Client: My target is a MerR family transcriptional regulator from Pseudomonadota: MTQEHIALSLEETRLTVDELSVSCTVSREWIVQHVQAGVLLADPSPDPSGWGFSGRDLLRVRRLYALERDFDANPELAGLVADLFDELERLRGRLRRAGLPVD

My starting nanobody is: QVQLQESGGGLVQAGGSLRLSCAASGSNISNYLAGWYRQAPGKQREFVAISLLGITISAGSVKGRFTISRDNAKNTVYLQMNSLEPEDTAVYYCNVFGNDKGYWGQGTQVTVSA

Folding the sequences together gives this model.
Amino acid sequence: MTQEHIALSLEETRLTVDELSVSCTVSREWIVQHVQAGVLLADPSPDPSGWGFSGRDLLRVRRLYALERDFDANPELAGLVADLFDELERLRGRLRRAGLPVD
Amino acid sequence: QVQLQESGGGLVQAGGSLRLSCAASGSNISNYLAGWYRQAPGKQREFVAISLLGITISAGSVKGRFTISRDNAKNTVYLQMNSLEPEDTAVYYCNVFGNDKGYWGQGTQVTVSA
Repeated sequence: MTQEHIALSLEETRLTVDELSVSCTVSREWIVQHVQAGVLLADPSPDPSGWGFSGRDLLRVRRLYALERDFDANPELAGLVADLFDELERLRGRLRRAGLPVD
Repeated sequence: QVQLQESGGGLVQAGGSLRLSCAASGSNISNYLAGWYRQAPGKQREFVAISLLGITISAGSVKGRFTISRDNAKNTVYLQMNSLEPEDTAVYYCNVFGNDKGYWGQGTQVTVSA
């Protein structure tokens, strides 16, 4: 049987620091630094080995990394921009569902 | 896919003003993060100013003197530079970021003489 693995929901997925690191091709240290800077939020634990991340965090890591790579953003700026982009998309989605023009 | 063309650089005396322009083509950048960076000879590139959705942030060294702005109808980002000092001499780069990709201009030289 050549069935693919069952795809998991982004909200149902729990990733360790190592799994997030491998999936996003960023170092463990990069992830720890961004949690310490408050731009990534982990399920709480005293030690990074116990932190948990969702599939939504995977998408956020990819965006933060792109901002740092392609716009020369520091982590705090990258976090702010990622938050603003998320809010813009949320508001634009609400306007589309209401049948209103988006810019 | 976005192309950026900077203009407005040149030689100016200390205390003078310049306005840099960064015209974008290929995509509308109204919702993109836009910024200006500069690099003086022998130094690392440094942040000058950014703009996103009406929010602007400037580096402390240029705050009050430099202002980033946009004209979305012209798909263009500006940097108004006032009270120029010789220490502002650098190549100024425009960049934008949207749809998870960033684009940089080739730079425009600003030279401030005493």

How does it sit?

Consultant: Every structure and binding outcome here is computed, with none measured. Numbering runs sequentially along each chain rather than by an antibody scheme.

The nanobody covers a largely hydrophobic helical surface and a loop bearing the target's Phe71. Binder residues Leu33, Ile50, Asn95, Phe97 and Trp104 surround that ring, while Leu52, Leu53 and Ile55 of CDR2 cover the target's Val81, Leu84, Phe85 and Leu88. The binder's Tyr37, Asn95 and Trp104 hydrogen-bond to the backbone along target residues 70 to 72. Its Arg45 forms a salt bridge with the target's Asp72, and its Asp100 with the target's Arg63.

Client: How do A34T, L52G and I57L together alter the interaction?

Consultant: The predicted interaction is greatly diminished, with no reliable pose. In the starting design, Leu52 lies against the target's Val81, Leu84 and Phe85, while Ala34 and Ile57 only graze its Phe71 and Leu80, respectively. Glycine plausibly leaves a hydrophobic gap, though any of the mutations could contribute. The start remains our reference, the best design so far.

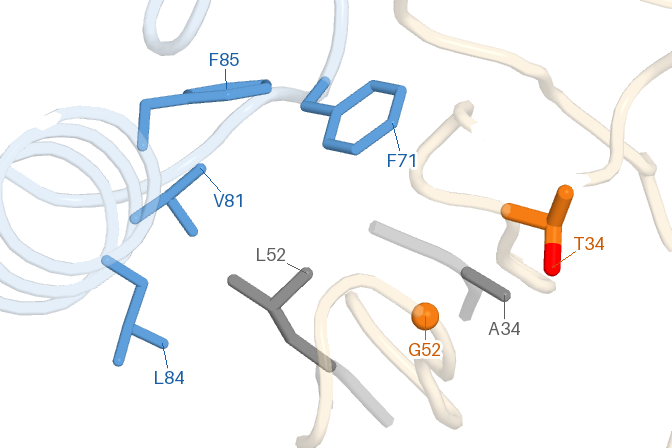
L52G and A34T near target Phe71, Val81, Leu84 and Phe85, with old side chains gray, new ones orange and target residues blue. Only one of the repeated predictions is pictured each time, with dashes for its possible hydrogen bonds; the discussion ignores those that don't recur across predictions.

Client: How do A34F and F97Y affect recognition?

Consultant: Predicted recognition worsens, and no convincing complex emerges. The binder's Phe97, in CDR3, nestles among the target's Ala66, Leu67, Asp70, Phe71 and Phe85. Tyrosine could bury a hydroxyl without a partner there, or a ring at binder position 34 could crowd the fold. These possibilities can't be separated, and neither mutation is kept.

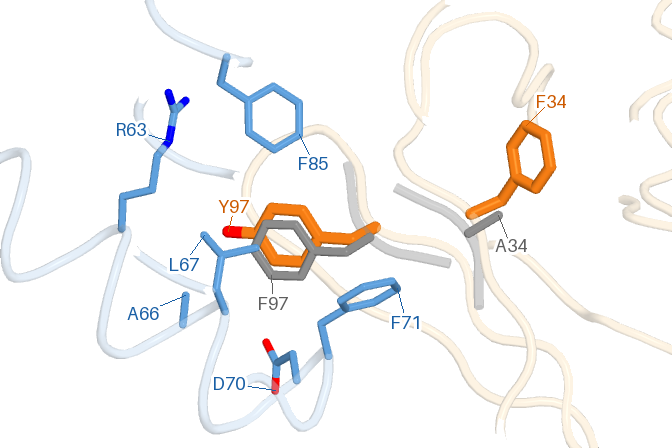
F97Y and A34F with target Ala66, Leu67, Asp70, Phe71 and Phe85.

Client: Would L33V, I55P and K101N make it a weaker binder?

Consultant: Yes, much weaker by prediction, with its placement uncertain. In the reference, Leu33 bridges the target's Phe71 and Val81, Ile55 rests on its Leu84, and Lys101 just brushes its Asp70. Valine has less reach and proline may distort CDR2, so there is more than one suspect.

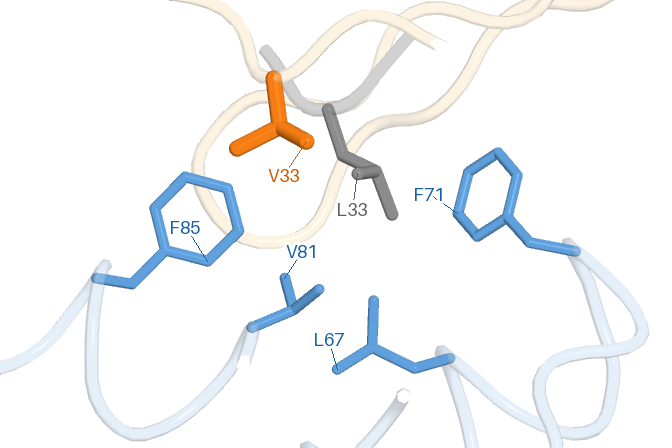
L33V with target Leu67, Phe71, Val81 and Phe85.

Client: What does L33M alone do to the interaction?

Consultant: It sharply diminishes the modelled interaction, leaving no trustworthy pose. Methionine is also hydrophobic, but unbranched and more flexible. I infer that this CDR1 position needs leucine's shape to fit against the target's Phe71 and Val81.

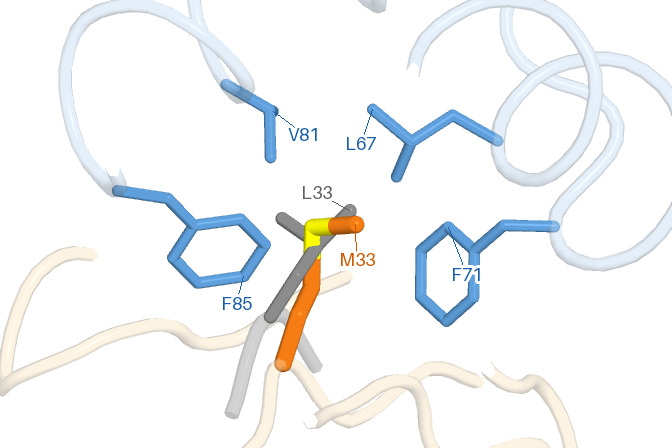
L33M beside target Leu67, Phe71, Val81 and Phe85.

Client: And recognition with L33F?

Consultant: Predicted recognition is far worse, again without a settled pose. An aromatic ring might seem a natural partner for the target's Phe71, but it is broader and flatter than leucine. Taken with methionine, this suggests that shape matters here beyond hydrophobicity. Leu33 stays.

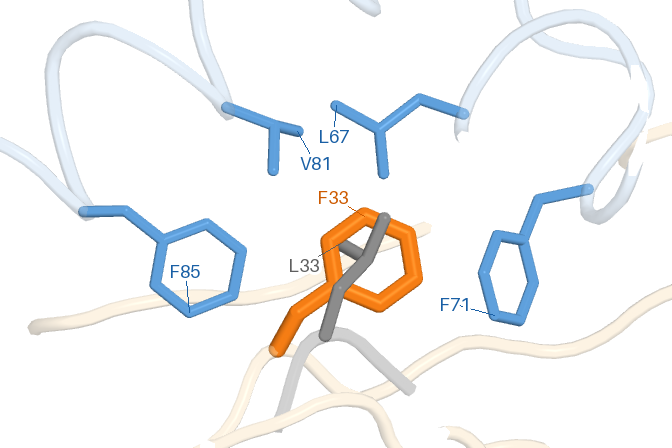
L33F among target Leu67, Phe71, Val81 and Phe85.

Client: Does I50M weaken binding?

Consultant: No, predicted binding is roughly equivalent. Ile50, in CDR2, touches the target's Phe71 and Leu77. Methionine keeps Leu77 but exchanges Phe71 for Val81, apparently an even trade of hydrophobic contacts. The start is still the reference.

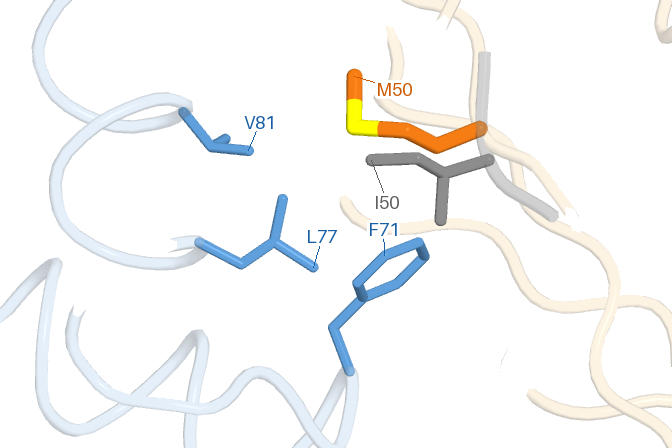
I50M with target Phe71, Leu77 and Val81.

Client: How does the interaction respond to L53A with N99D?

Consultant: It is enhanced in the prediction. The binder's Ala53 still meets the target's Leu88, as leucine does, and neither residue at CDR3 position 99 makes a lasting contact. Elsewhere, the binder's Leu52 now reaches Leu88 and its Asn31 hydrogen-bonds to the target's Arg92, while its Ile50 leaves the target's Leu77. The smaller side chain may let CDR2 settle differently, but neither mutation is isolated. Both enter the new reference.

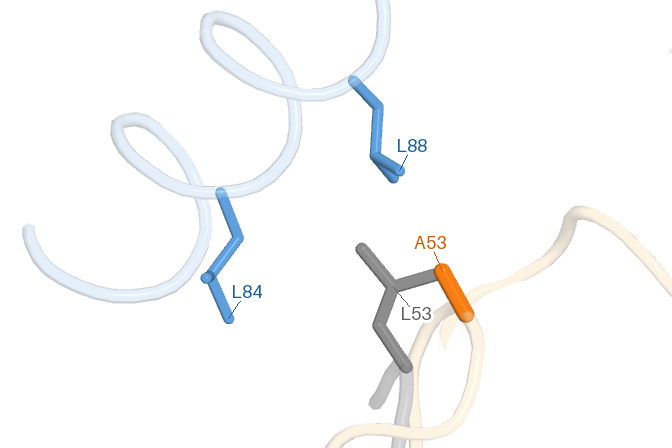
L53A near target Leu84 and Leu88.

Client: What happens to recognition with N31Y, I57D and D100E?

Consultant: It is predicted to worsen greatly, and no dependable pose remains. In the reference, Asn31 hydrogen-bonds to the target's Arg92, Ile57 now packs against its Leu80, and Asp100 pairs with its Arg63. Putting a charge against leucine is a plausible cost, but the bulky tyrosine or longer glutamate could also interfere. None is kept.

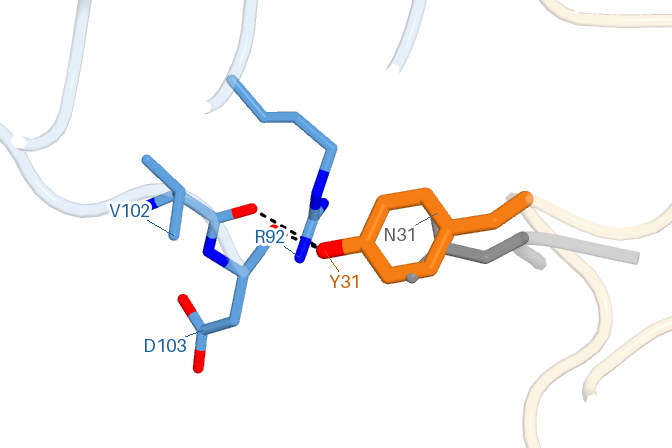
N31Y near target Arg92, Val102 and Asp103.

Client: Is the binder weaker with N95S?

Consultant: It is predicted to be stronger, in fact. Asn95, at the base of CDR3, touches the target's Phe71 and hydrogen-bonds to its backbone. Serine keeps the packing but gives up the bond. A smaller residue may suit this confined spot well enough to outweigh that loss. Ser95 joins the reference.

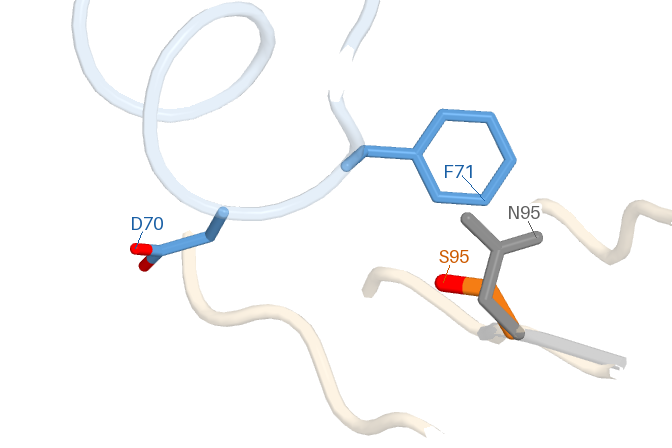
N95S beside target Asp70 and Phe71.

Client: How does N28D alter the interaction?

Consultant: The computed interaction is essentially unaltered. Neither asparagine nor aspartate at this CDR1 position has a steady contact with the target, so the added charge seems to have little to act on. The reference keeps Asn28.

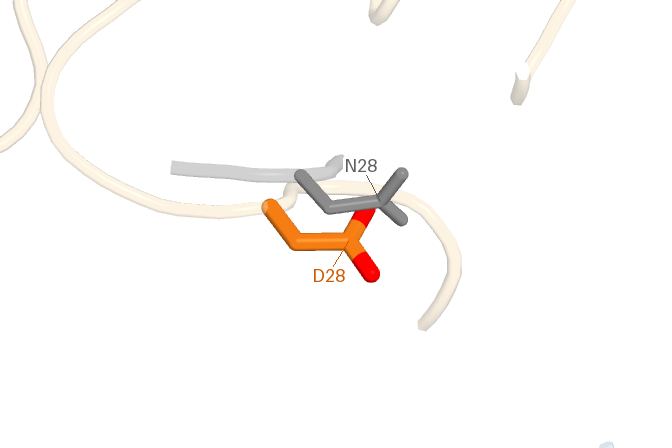
N28D, with no target residue near enough to be drawn.

Client: How does G35L change recognition?

Consultant: Modelled recognition deteriorates severely, with no credible pose. The binder's Gly35 only skims the target's Phe71, but a faint contact need not mean spare room. Having no side chain may be what leaves space for that ring, and leucine could obstruct it. Glycine stays.

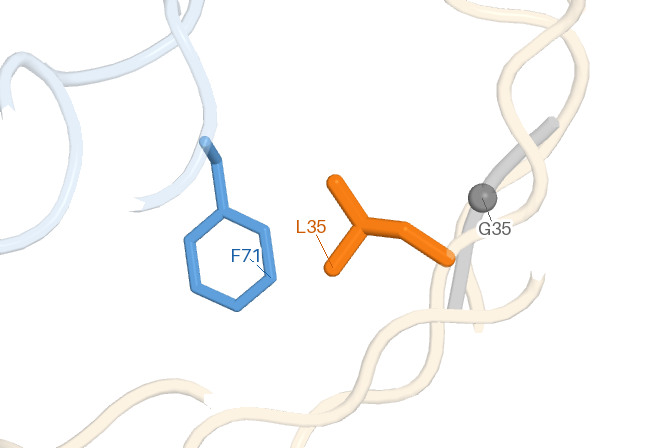
G35L next to target Phe71.

Client: Would N31Q with D100W give a weaker binder?

Consultant: No, about an equivalent one by prediction. At binder position 31, the hydrogen bond moves from the target's Arg92 to its Asp103. Trp100 gives up the salt bridge to the target's Arg63 and lies against Arg62 and Arg63 instead, while the binder's Gly102 gains a backbone hydrogen bond to the target's Asp70. The salt bridge thus looks replaceable, although gains and losses may cancel. The reference is unchanged.

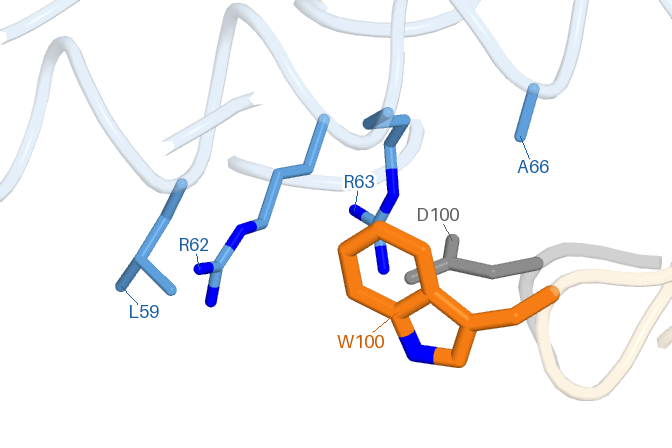
D100W with target Leu59, Arg62, Arg63 and Ala66.

Client: What is the effect of G102R on the interaction?

Consultant: The predicted interaction is heavily diminished, and the pose becomes unreliable. The binder's Gly102 lightly touches the target's Asp70, so arginine might seem to offer a salt bridge. Its bulk may not fit, however, or CDR3 may need glycine's backbone freedom. It is not kept.

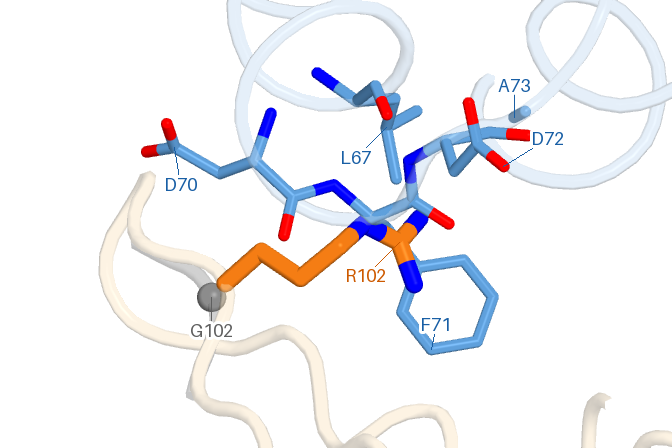
G102R laid onto the reference pose, near target Asp70, Phe71 and Asp72.

Client: How is recognition affected by A34S and V96P?

Consultant: It is expected to be far worse, with no well-defined complex. The binder's Ala34 and Val96 both make only glancing contact with the target's Phe71, which hardly explains the loss. Proline removes a backbone hydrogen-bond donor and could disrupt the strand entering CDR3, though serine may contribute. Both are dropped.

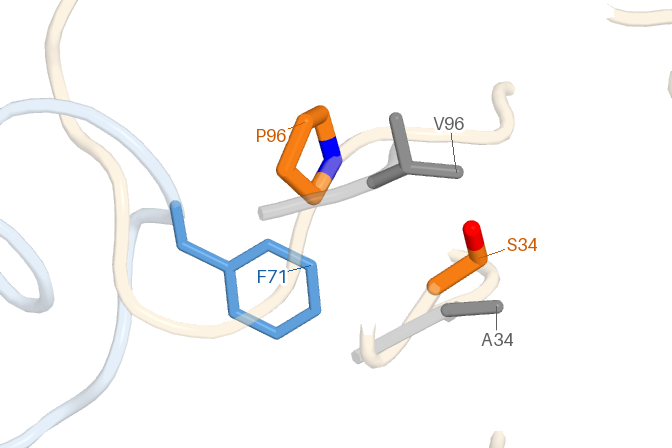
V96P and A34S laid onto the reference pose, beside target Phe71.

Client: Do N28D and S95N together weaken it?

Consultant: Yes, predicted binding is weaker. The binder's Asp28 again has no steady partner, while Asn95 keeps the packing on the target's Phe71 and restores the hydrogen bond to its backbone. Since N28D alone makes little difference, asparagine is the likely cause, matching the earlier comparison. An extra hydrogen bond is not automatically a gain, and the reference keeps Ser95.

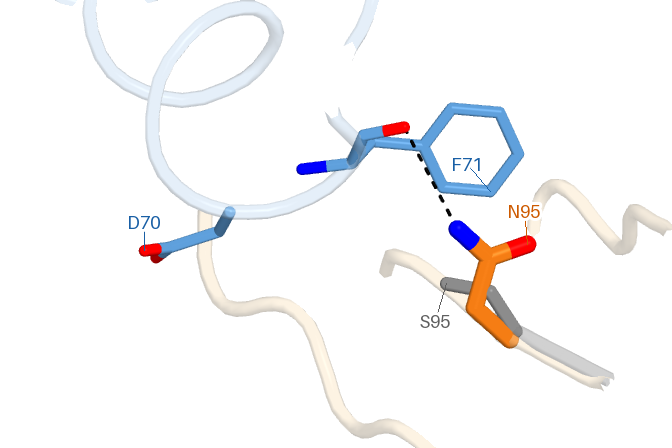
S95N with target Asp70 and Phe71.

Client: How do Y32W, G98R and D100L alter the interaction?

Consultant: The modelled interaction is enhanced. Binder positions 32 and 98 have no persistent target contact before or after. Leu100 trades the salt bridge for packing on the target's Arg62, Arg63 and Ala66, and the binder's Tyr37 loses its hydrogen bond to the backbone of the target's Asp72. Arginine's hydrocarbon stem can make a good partner for leucine, but Trp32 and Arg98 could also help by shaping the loops. All three pass into the reference.

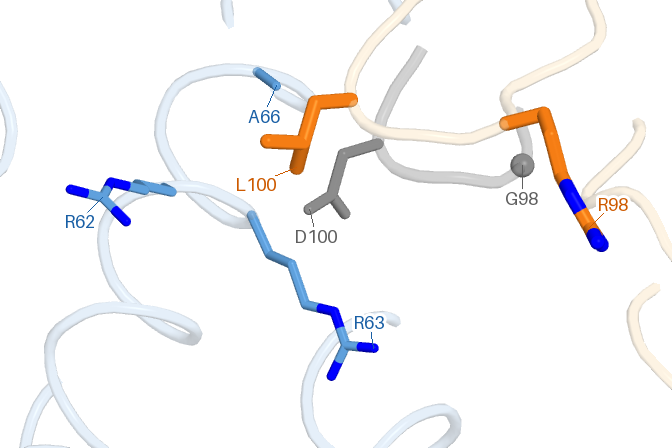
D100L and G98R with target Arg62, Arg63 and Ala66.

Client: What do L33Y, I55Y and S95L do to recognition?

Consultant: Predicted recognition worsens drastically, leaving no secure pose. In the reference, Leu33 and Ser95 both meet the target's Phe71, Leu33 also touches its Val81, and Ile55 covers its Leu84. Each replacement is larger. Crowding would fit the earlier results for L33F and S95N, though no single mutation can be blamed. The reference stands.

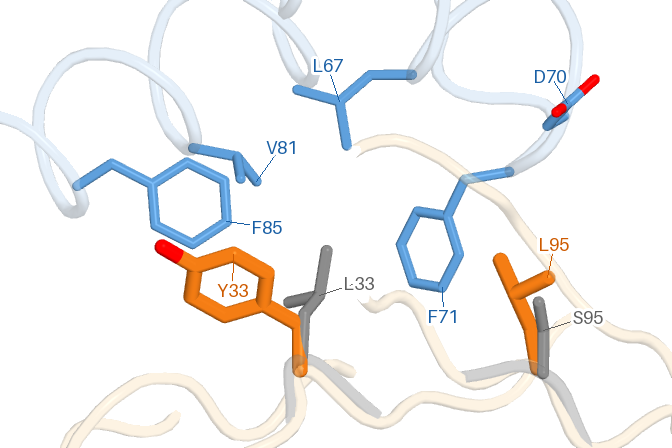
L33Y and S95L laid onto the reference pose, with target Leu67, Asp70, Phe71, Val81 and Phe85.

Client: Which design comes out best overall?

Consultant: The one carrying Y32W, L53A, N95S, G98R, N99D and D100L. It is predicted to bind far better than the start, with moderate confidence in its interface.

Its sequence is: QVQLQESGGGLVQAGGSLRLSCAASGSNISNWLAGWYRQAPGKQREFVAISLAGITISAGSVKGRFTISRDNAKNTVYLQMNSLEPEDTAVYYCSVFRDLKGYWGQGTQVTVSA

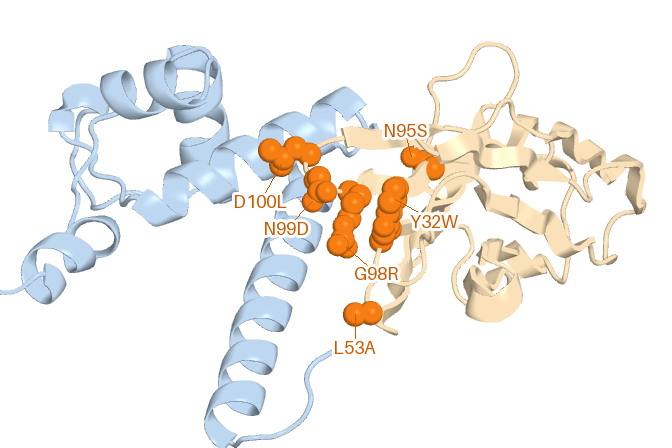
The whole final complex, with the target pale blue, the binder pale orange and side chains that differ from the start as orange spheres.

Client: So what does this target want from a binder?

Consultant: The predictions favor a closely fitted, mostly hydrophobic pocket around the target's Phe71, lined by the binder's Leu33, Tyr37, Ile50, Ser95, Phe97 and Trp104. The clearest preferences are leucine at 33, glycine at 35 and 102, and serine over asparagine at 95. Position 50 also accepts methionine.

Along the helices, the favored design sets hydrophobic side chains against the target's: Phe47 on Leu77, Ile57 on Leu80, Ile55 on Leu84, Leu52 on Leu84, Phe85 and Leu88, and the small Ala53 on Leu88. Its Leu100 rests on the target's Arg62, Arg63 and Ala66, where a salt bridge appears optional. It retains the backbone hydrogen bonds from its Tyr37 and Trp104 and the pairing of its Arg45 with the target's Asp72, although no variant probes those binder positions.

The predictions argue against reshaping Leu33 or putting bulky residues at those glycines. More tentatively, since the evidence comes from combined mutations, they disfavor changing the binder's Ala34, stripping the side chain from Leu52, adding a hydroxyl to Phe97, placing a charge at 57, or introducing proline at 55 or 96.